Student: The target is a TetR family transcriptional regulator from Pseudonocardia. Its sequence is: MIAIMAHVARRRNDTVRYHPFVTGRHDARDRALDATVELLLERGWTGTTPAAVAERAGAGKMSLYRHFTGKDELVAAALAQFSATQRRWLLGPDGDPPRDRLLGAFTRIGDRVRSGKLAVGCPFVATRLQSPDKDGPAAMQVLAHKNSVAAEFTRLLQQLGHPDAAATGEALLLLLDGAIVHAAMSGSDRPVLVAARAAATLIDAHTLSATDQ

The starting design is a 69-residue minibinder: MSRDDREAYEDAMRLVREGGGDPELIRAVRELLAANPQYFAYLLGRADGDPELFRELVLEAAERLRRRR

Predicted starting complex, target first:
């Protein structure tokens, strides 16, 4: 009896998958990743240490190291998970018109700037600039994220029939990233407004509409 | 409250109602949205329309936030 109870308790202590509110998708690994995303948003790469992650996740550092070999791998996995939610947020509802989705990315960023709620700027850019290994998993995940955003912009421009969709999609990404950087430096949404106006011009160039100049 | 924060709040309240309207969850949503709206938006996306997962993510995040205060 006592040995059976101790065995059950050891299983409970070894896995967070038996947490009463967990559906099997918020185990110890997932809590570490979510905590890492939270810290990256608050403090960037430099402030996101394995010790801080363990504390924020409510786990010991040794439990963390069972899942990840080091900070670079931990951050890469967290950024991969954040990337999917970030893309969905940035682009808005799938059913919206493609032009509105493209410009909506700039509107959403502008809202964050105006509300004072963009603490480290873009966490992907911050990670790439602060992480020491340019070829490590975190740097590769930043590149993968930026390529995925450009690909989504390209897809939306293709739906509009844009003749230069891929190059324009890349240009929109550069405008958005530049706007975030300059907004963070100045504390003003003016760089986002400037970038949005430039984006609209690039998006509409495919029409060569009545404003063809 | 920004338009983006208002939309996130409305989406969150839909999930709260689908999960039974727990007052503690409503409080946790408001606390997290006020403290870190970008992280809240991440958790909302993580839940992906699942009201039970949303509840688990948000209650745990709010508990951690209170412990830090």
């Amino acid at each position: 009896m006592i040995a059976i109870m101790a065995h059950v308790a050891r299983r409970r202590n070894d896995t967070v998958r038996y947490h009463p509110f967990v559906t099997g998708r918020h185990d110890a690994r997932d809590r570490a990743l979510d905590a890492t995303v939270e810290l990256l948003l608050e403090r960037g790469w430099t402030g996101t240490t394995p010790a801080a992650v363990a504390e924020r996740a409510g786990a010991g550092k040794m439990s963390l190291y069972r899942h990840f070999t080091g900070k670079d791998e931990l951050v890469a996995a967290a950024l991969a998970q954040f990337s999917a939610t970030q893309r969905r947020w940035l682009l808005g509802p799938d059913g919206d018109p493609p032009r509105d989705r493209l410009l909506g990315a700039f509107t959403r960023i502008g809202d964050r700037v105006r509300s004072g709620k963009l603490a480290v700027g873009c966490p992907f850019v911050a990670t790439r600039l602060q992480s020491p290994d340019k070829d490590g998993p975190a740097a590769m995940q930043v590149l993968a994220h930026k390529n995925s955003v450009a690909a989504e912009f390209t897809r939306l421009l293709q739906q509009l029939g844009h003749p230069d969709a891929a190059a324009t999609g890349e240009a929109l990404l550069l405008l958005l990233d530049g706007a975030i950087v300059h907004a963070a430096m100045s504390g003003s949404d003016r760089p986002v407004l400037v970038a949005a106006r430039a984006a609209a011009t690039l998006i509409d160039a495919h029409t060569l509409s009545a404003t063809d100049q | 409250m920004s338009r983006d924060d208002r939309e996130a709040y409305e989406d969150a309240m839909r999930l709260v109602r689908e999960g039974g309207g727990d007052p503690e969850l409503i409080r946790a949503v408001r606390e997290l949205l006020a403290a870190n709206p970008q992280y809240f938006a991440y958790l909302l996306g993580r839940a992906d329309g699942d009201p039970e997962l949303f509840r688990e993510l948000v209650l745990e995040a709010a508990e951690r936030l209170r412990r830090r205060r």

Where does it sit?

Tutor: On a mostly helical surface. The binder's third helix lies against the target's D34, V37, Q81 and F82, its fourth reaches H26 and R56, and its first meets W89 and R112. All structures and outcomes here are computed, not measured.

Student: Each round changes binder residues in the best design so far. Take R27→E/G45→D. R27 has no lasting contact, and G45 grazes the target's T85 and R88. Does this affect binding?

Tutor: It seems to: predicted binding improves, and both swaps are kept. D45 hydrogen-bonds to the target's T85 and forms a salt bridge with R88, while E27 stays out of contact. The new charge pair is a plausible cause, but the swaps come together and the pose shifts too.

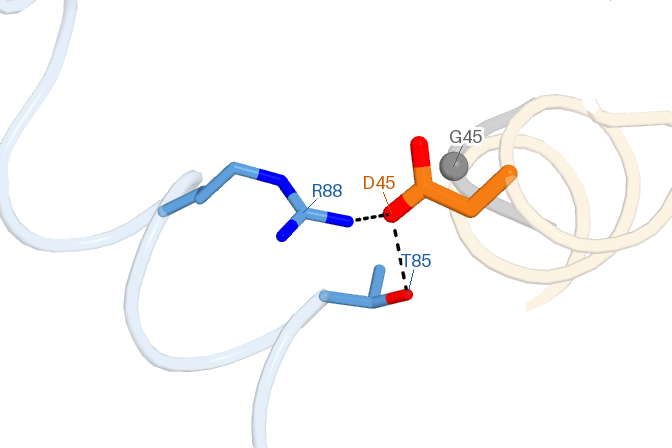
G45→D beside the target's T85 and R88, with the old residue gray, the new orange and the target's residues blue. Throughout, dashed lines are the polar contacts of just the one model drawn; a bond that most other predictions lack is treated as absent in the text.

Student: Is D50→W/L57→Q an upgrade? D50 has no steady partner, and L57 rests against the target's H26.

Tutor: No, a large predicted downgrade, with no reliable placement of the binder. A bulky loop residue or a polar replacement for leucine could be responsible.

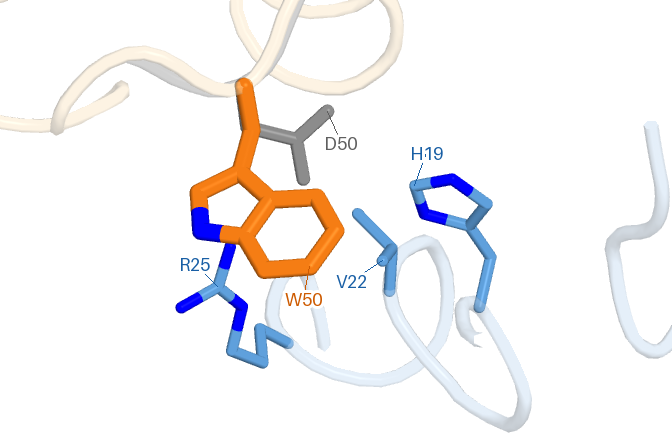
D50→W overlaid on the earlier pose, near the target's H19, V22 and R25.

Student: In E56→D/R68→H, E56 brushes the target's T23 and H26, and R68 pairs with its E38 and E42 beside R56. Will this bind worse?

Tutor: Yes, worse by prediction. D56 remains marginal and H68 loses contact. Histidine is shorter and mostly neutral, so the lost salt bridges are the likelier cause.

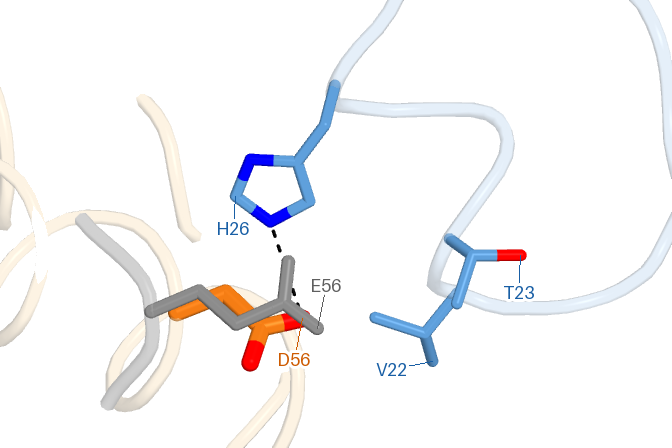
E56→D near the target's V22, T23 and H26.

Student: Is P37→T/L53→M an improvement? P37 lies against the target's R112 and K117, and L53 just reaches R25 and H26.

Tutor: No, a predicted regression. T37 hydrogen-bonds to the target's K117 and M53 leans on R25, but contacts elsewhere rearrange, and the binder's D5 loses its salt bridge to the target's R112. Neither swap can be blamed separately.

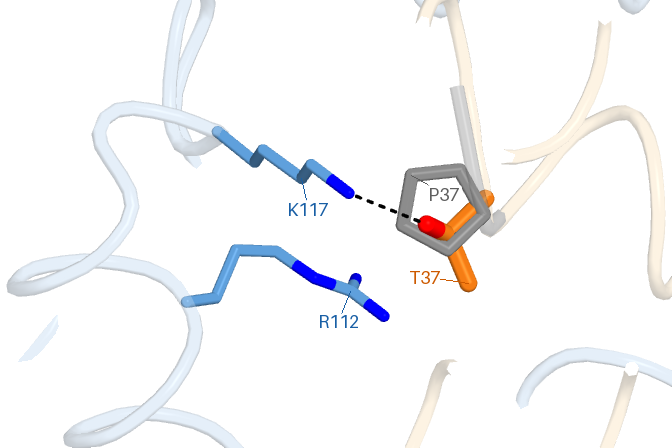
P37→T beside the target's R112 and K117.

Student: With Y39→M/R46→A, does the binder become less sticky? Y39 covers the target's D34, V37, E38 and L41. R46 forms a salt bridge with D34, touches D30 and hydrogen-bonds to H26.

Tutor: Yes, far less sticky in the prediction, which finds no dependable pose. Removing a ring and a positive charge together probably strips too much from around the target's D34.

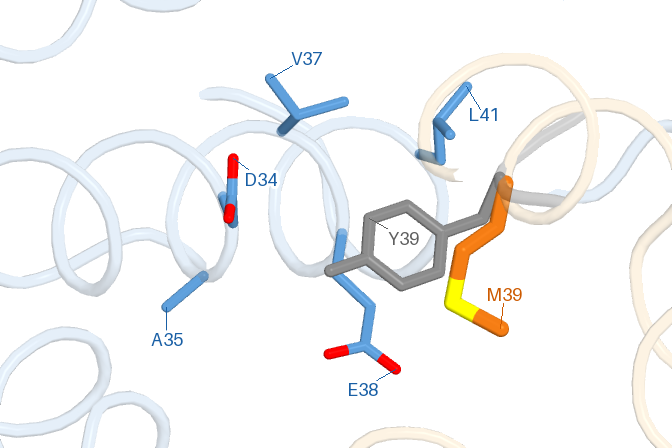
Y39→M overlaid on the earlier pose, with the target's D34, V37, E38 and L41.

Student: Tell me whether Y42→L/E60→N affects binding. Y42 hydrogen-bonds to the target's D34 and Q81 and rests on V37 and F82. E60 hydrogen-bonds to H26.

Tutor: It seems to: predicted binding weakens sharply, and the placement becomes uncertain. Leucine lacks tyrosine's hydroxyl, and asparagine has less reach than glutamate. Either could matter.

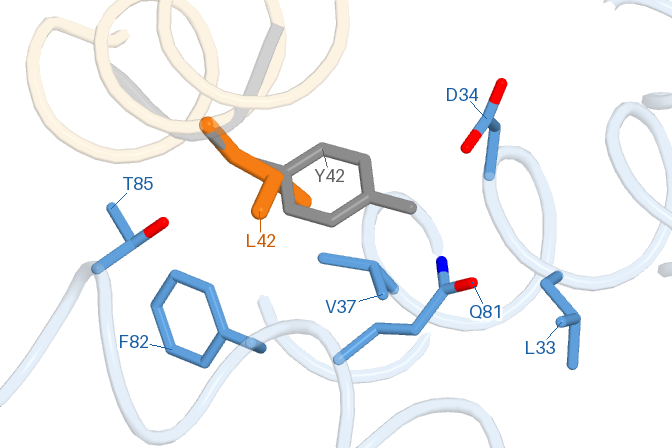
Y42→L overlaid on the earlier pose, with the target's D34, V37, Q81 and F82.

Student: Is R46→K/L57→T an upgrade? R46 meets the target's H26, D30 and D34, and L57 meets H26.

Tutor: No, more of a predicted sidegrade, so it isn't kept. K46 forms salt bridges with the target's D30 and D34, and T57 still touches H26. Keeping the positive charge apparently preserves what this acidic patch needs.

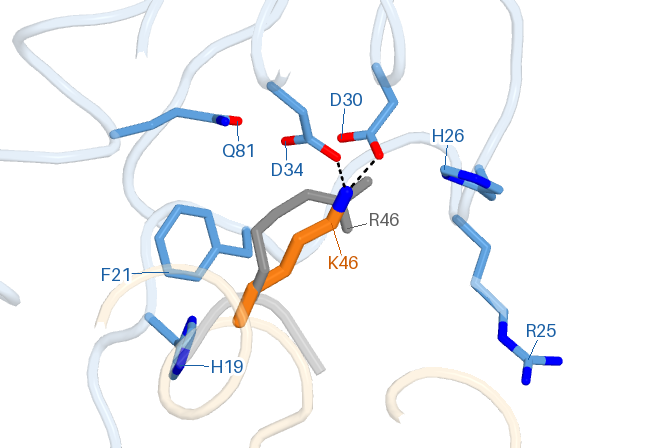
R46→K with the target's H26, D30 and D34.

Student: Will R46→A alone bind worse, starting from that same arginine by the target's D30 and D34?

Tutor: Yes, far worse by prediction, with no trustworthy pose. Alongside the lysine result, this suggests that a long, positive side chain anchors the binder here. It could also explain the Y39→M/R46→A result, leaving Y39's importance unresolved.

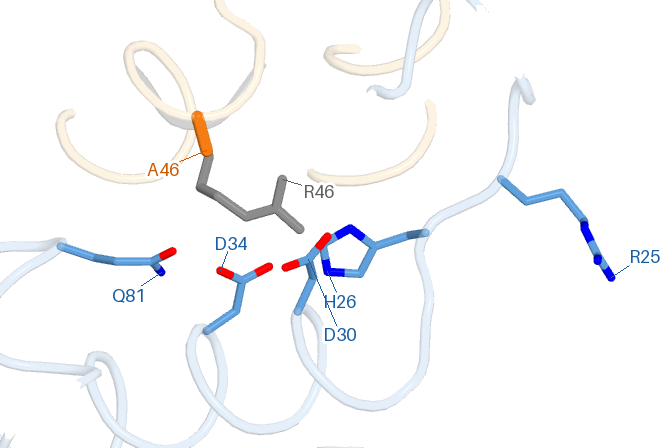
R46→A near the target's H26, D30 and D34.

Student: Does P37→Y, replacing the proline against the target's R112 and K117, represent an improvement?

Tutor: No, a modelled regression. Y37 meets the target's W89 and R112 but leaves K117, and the binder's A34 and Q38 lose hydrogen bonds. Both replacements tried here disturb nearby contacts, so proline may help position the start of the third helix.

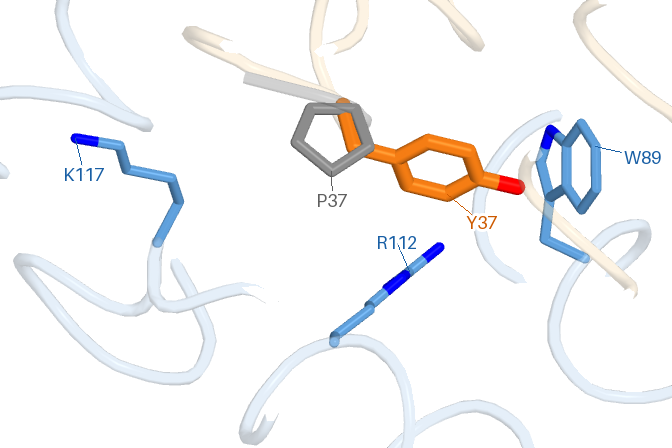
P37→Y with the target's W89, R112 and K117.

Student: Does L53→F make the binder less sticky? L53 only skims the target's R25 and H26.

Tutor: No, it is predicted to be stickier, and F53 is kept. The ring settles against the target's P20, R25 and H26, though a few contacts elsewhere are lost. It probably fills this loop surface more fully than leucine, or than methionine, which rests only on R25.

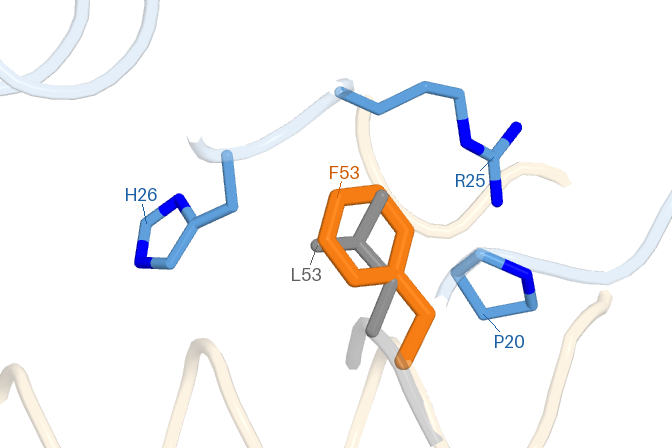
L53→F with the target's P20, R25 and H26.

Student: Tell me whether S2→P affects binding. S2 touches the target's D111.

Tutor: It doesn't appear to in the prediction, so serine stays. Proline touches the same residue, suggesting that the hydroxyl adds little.

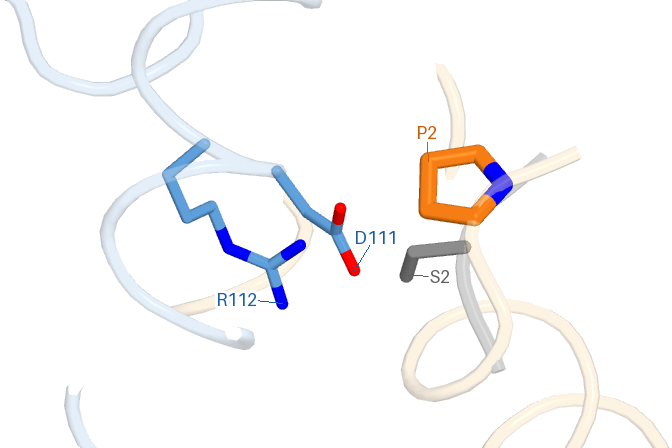
S2→P near the target's D111 and R112.

Student: Is R64→L an upgrade? R64 lies along the target's R56 and hydrogen-bonds to its backbone.

Tutor: No, a steep predicted downgrade, leaving no credible pose. Leucine's side chain cannot donate that hydrogen bond, which may secure the fourth helix.

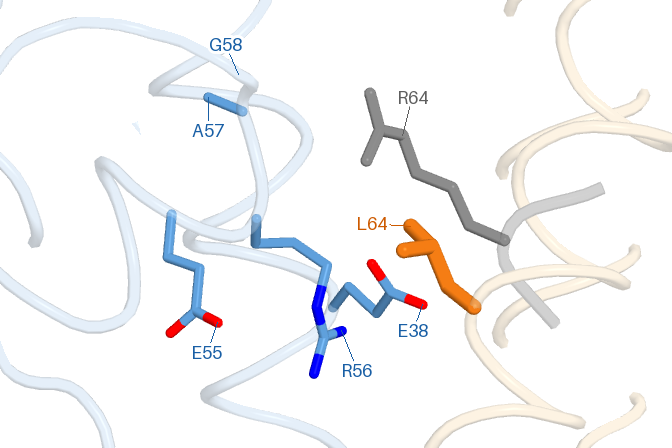
R64→L near the target's E38, R56 and A57.

Student: Will S2→P/Q38→M bind worse? S2 touches the target's D111, while Q38 meets L41 and W89 and hydrogen-bonds to Q86.

Tutor: No, about equally by prediction, and neither swap is kept. P2 drifts out of contact, while M38 nestles among the target's L41, F82, Q86 and W89. Nonpolar packing may offset the lost hydrogen bond.

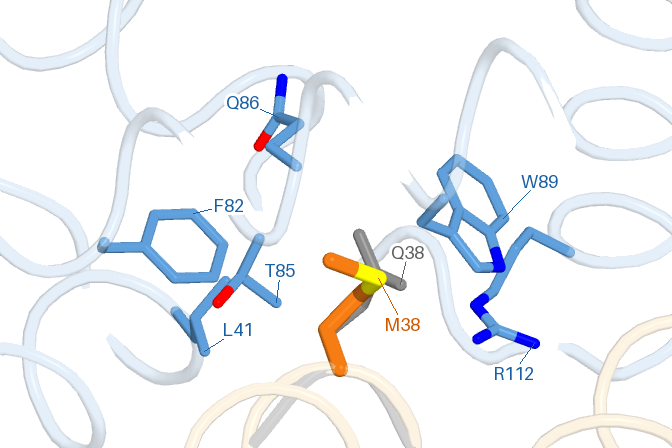
Q38→M, from the paired variant, with the target's L41, F82, Q86 and W89.

Student: Is Q38→M alone an improvement over glutamine against the target's L41, Q86 and W89?

Tutor: No, predicted binding is neither better nor worse, so glutamine stays. M38 contacts the target's L41, F82 and W89, which suggests the same even trade.

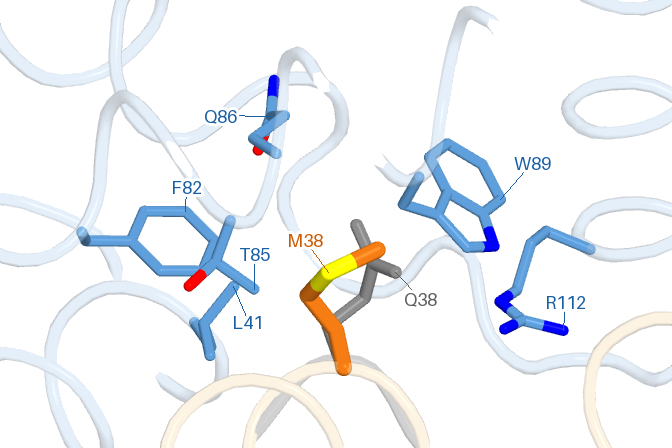
Q38→M with the target's L41, F82, Q86 and W89.

Student: Does E18→D make it less sticky? E18 sits in the first helix without a steady partner.

Tutor: No, it is expected to be equally sticky, and isn't kept. D18 has the same charge and makes no contact either.

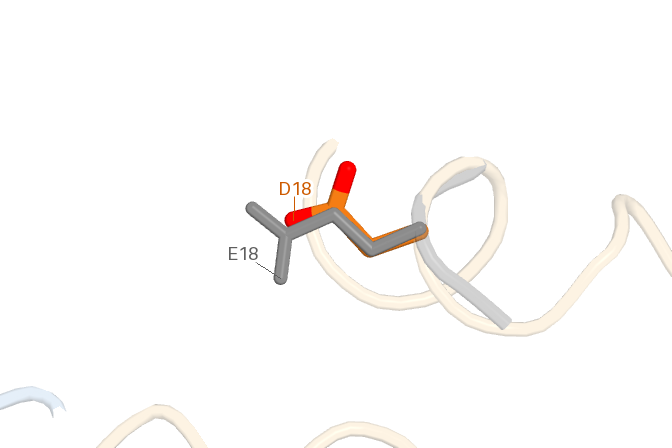
E18→D, with no target residue close enough to draw.

Student: Tell me whether E52→R affects binding. E52, in the fourth helix, has no lasting target contact.

Tutor: Predicted binding doesn't appear to change, so glutamate stays. R52 finds no partner either, probably why reversing the charge matters so little.

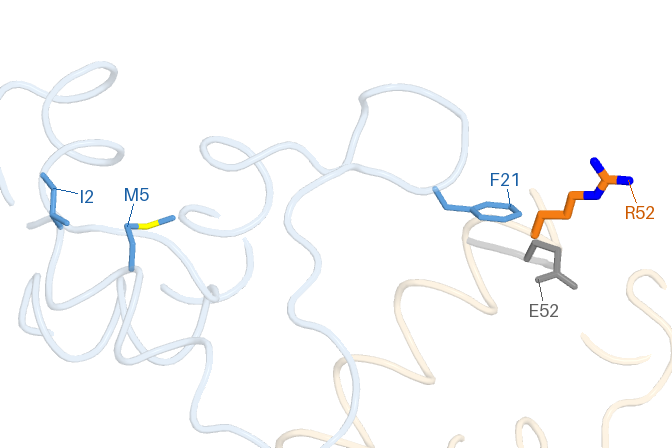
E52→R near the target's I2, M5 and F21.

Student: Which design is best overall?

Tutor: The one carrying R27→E/G45→D/L53→F, predicted to bind far better than the start, with a confidently modelled interface: MSRDDREAYEDAMRLVREGGGDPELIEAVRELLAANPQYFAYLLDRADGDPEFFRELVLEAAERLRRRR

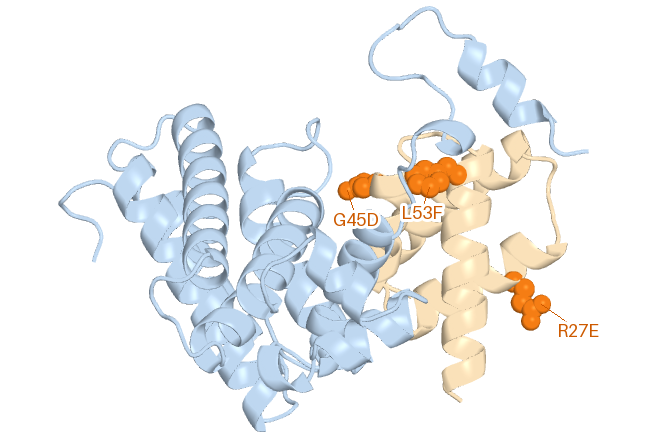
The final complex, target pale blue and binder pale orange, with changed side chains as orange spheres.

Student: What does this target want from a binder?

Tutor: The predictions favor a long, positive side chain at binder position 46 facing the target's D34, arginine at 64 reaching the backbone of R56, an aromatic ring at 53 against P20, R25 and H26, and proline at 37.

With evidence only from paired swaps, they also favor aspartate at 45 by the target's R88, tyrosine at 42 by D34 and Q81, glutamate at 60 by H26, and arginine at 68 by E38 and E42. Binder positions 2, 18, 38 and 52 tolerate the replacements tried. The changes to avoid are stripping the charged, hydrogen-bonding side chain from 46 or 64 and crowding 37 with a large ring.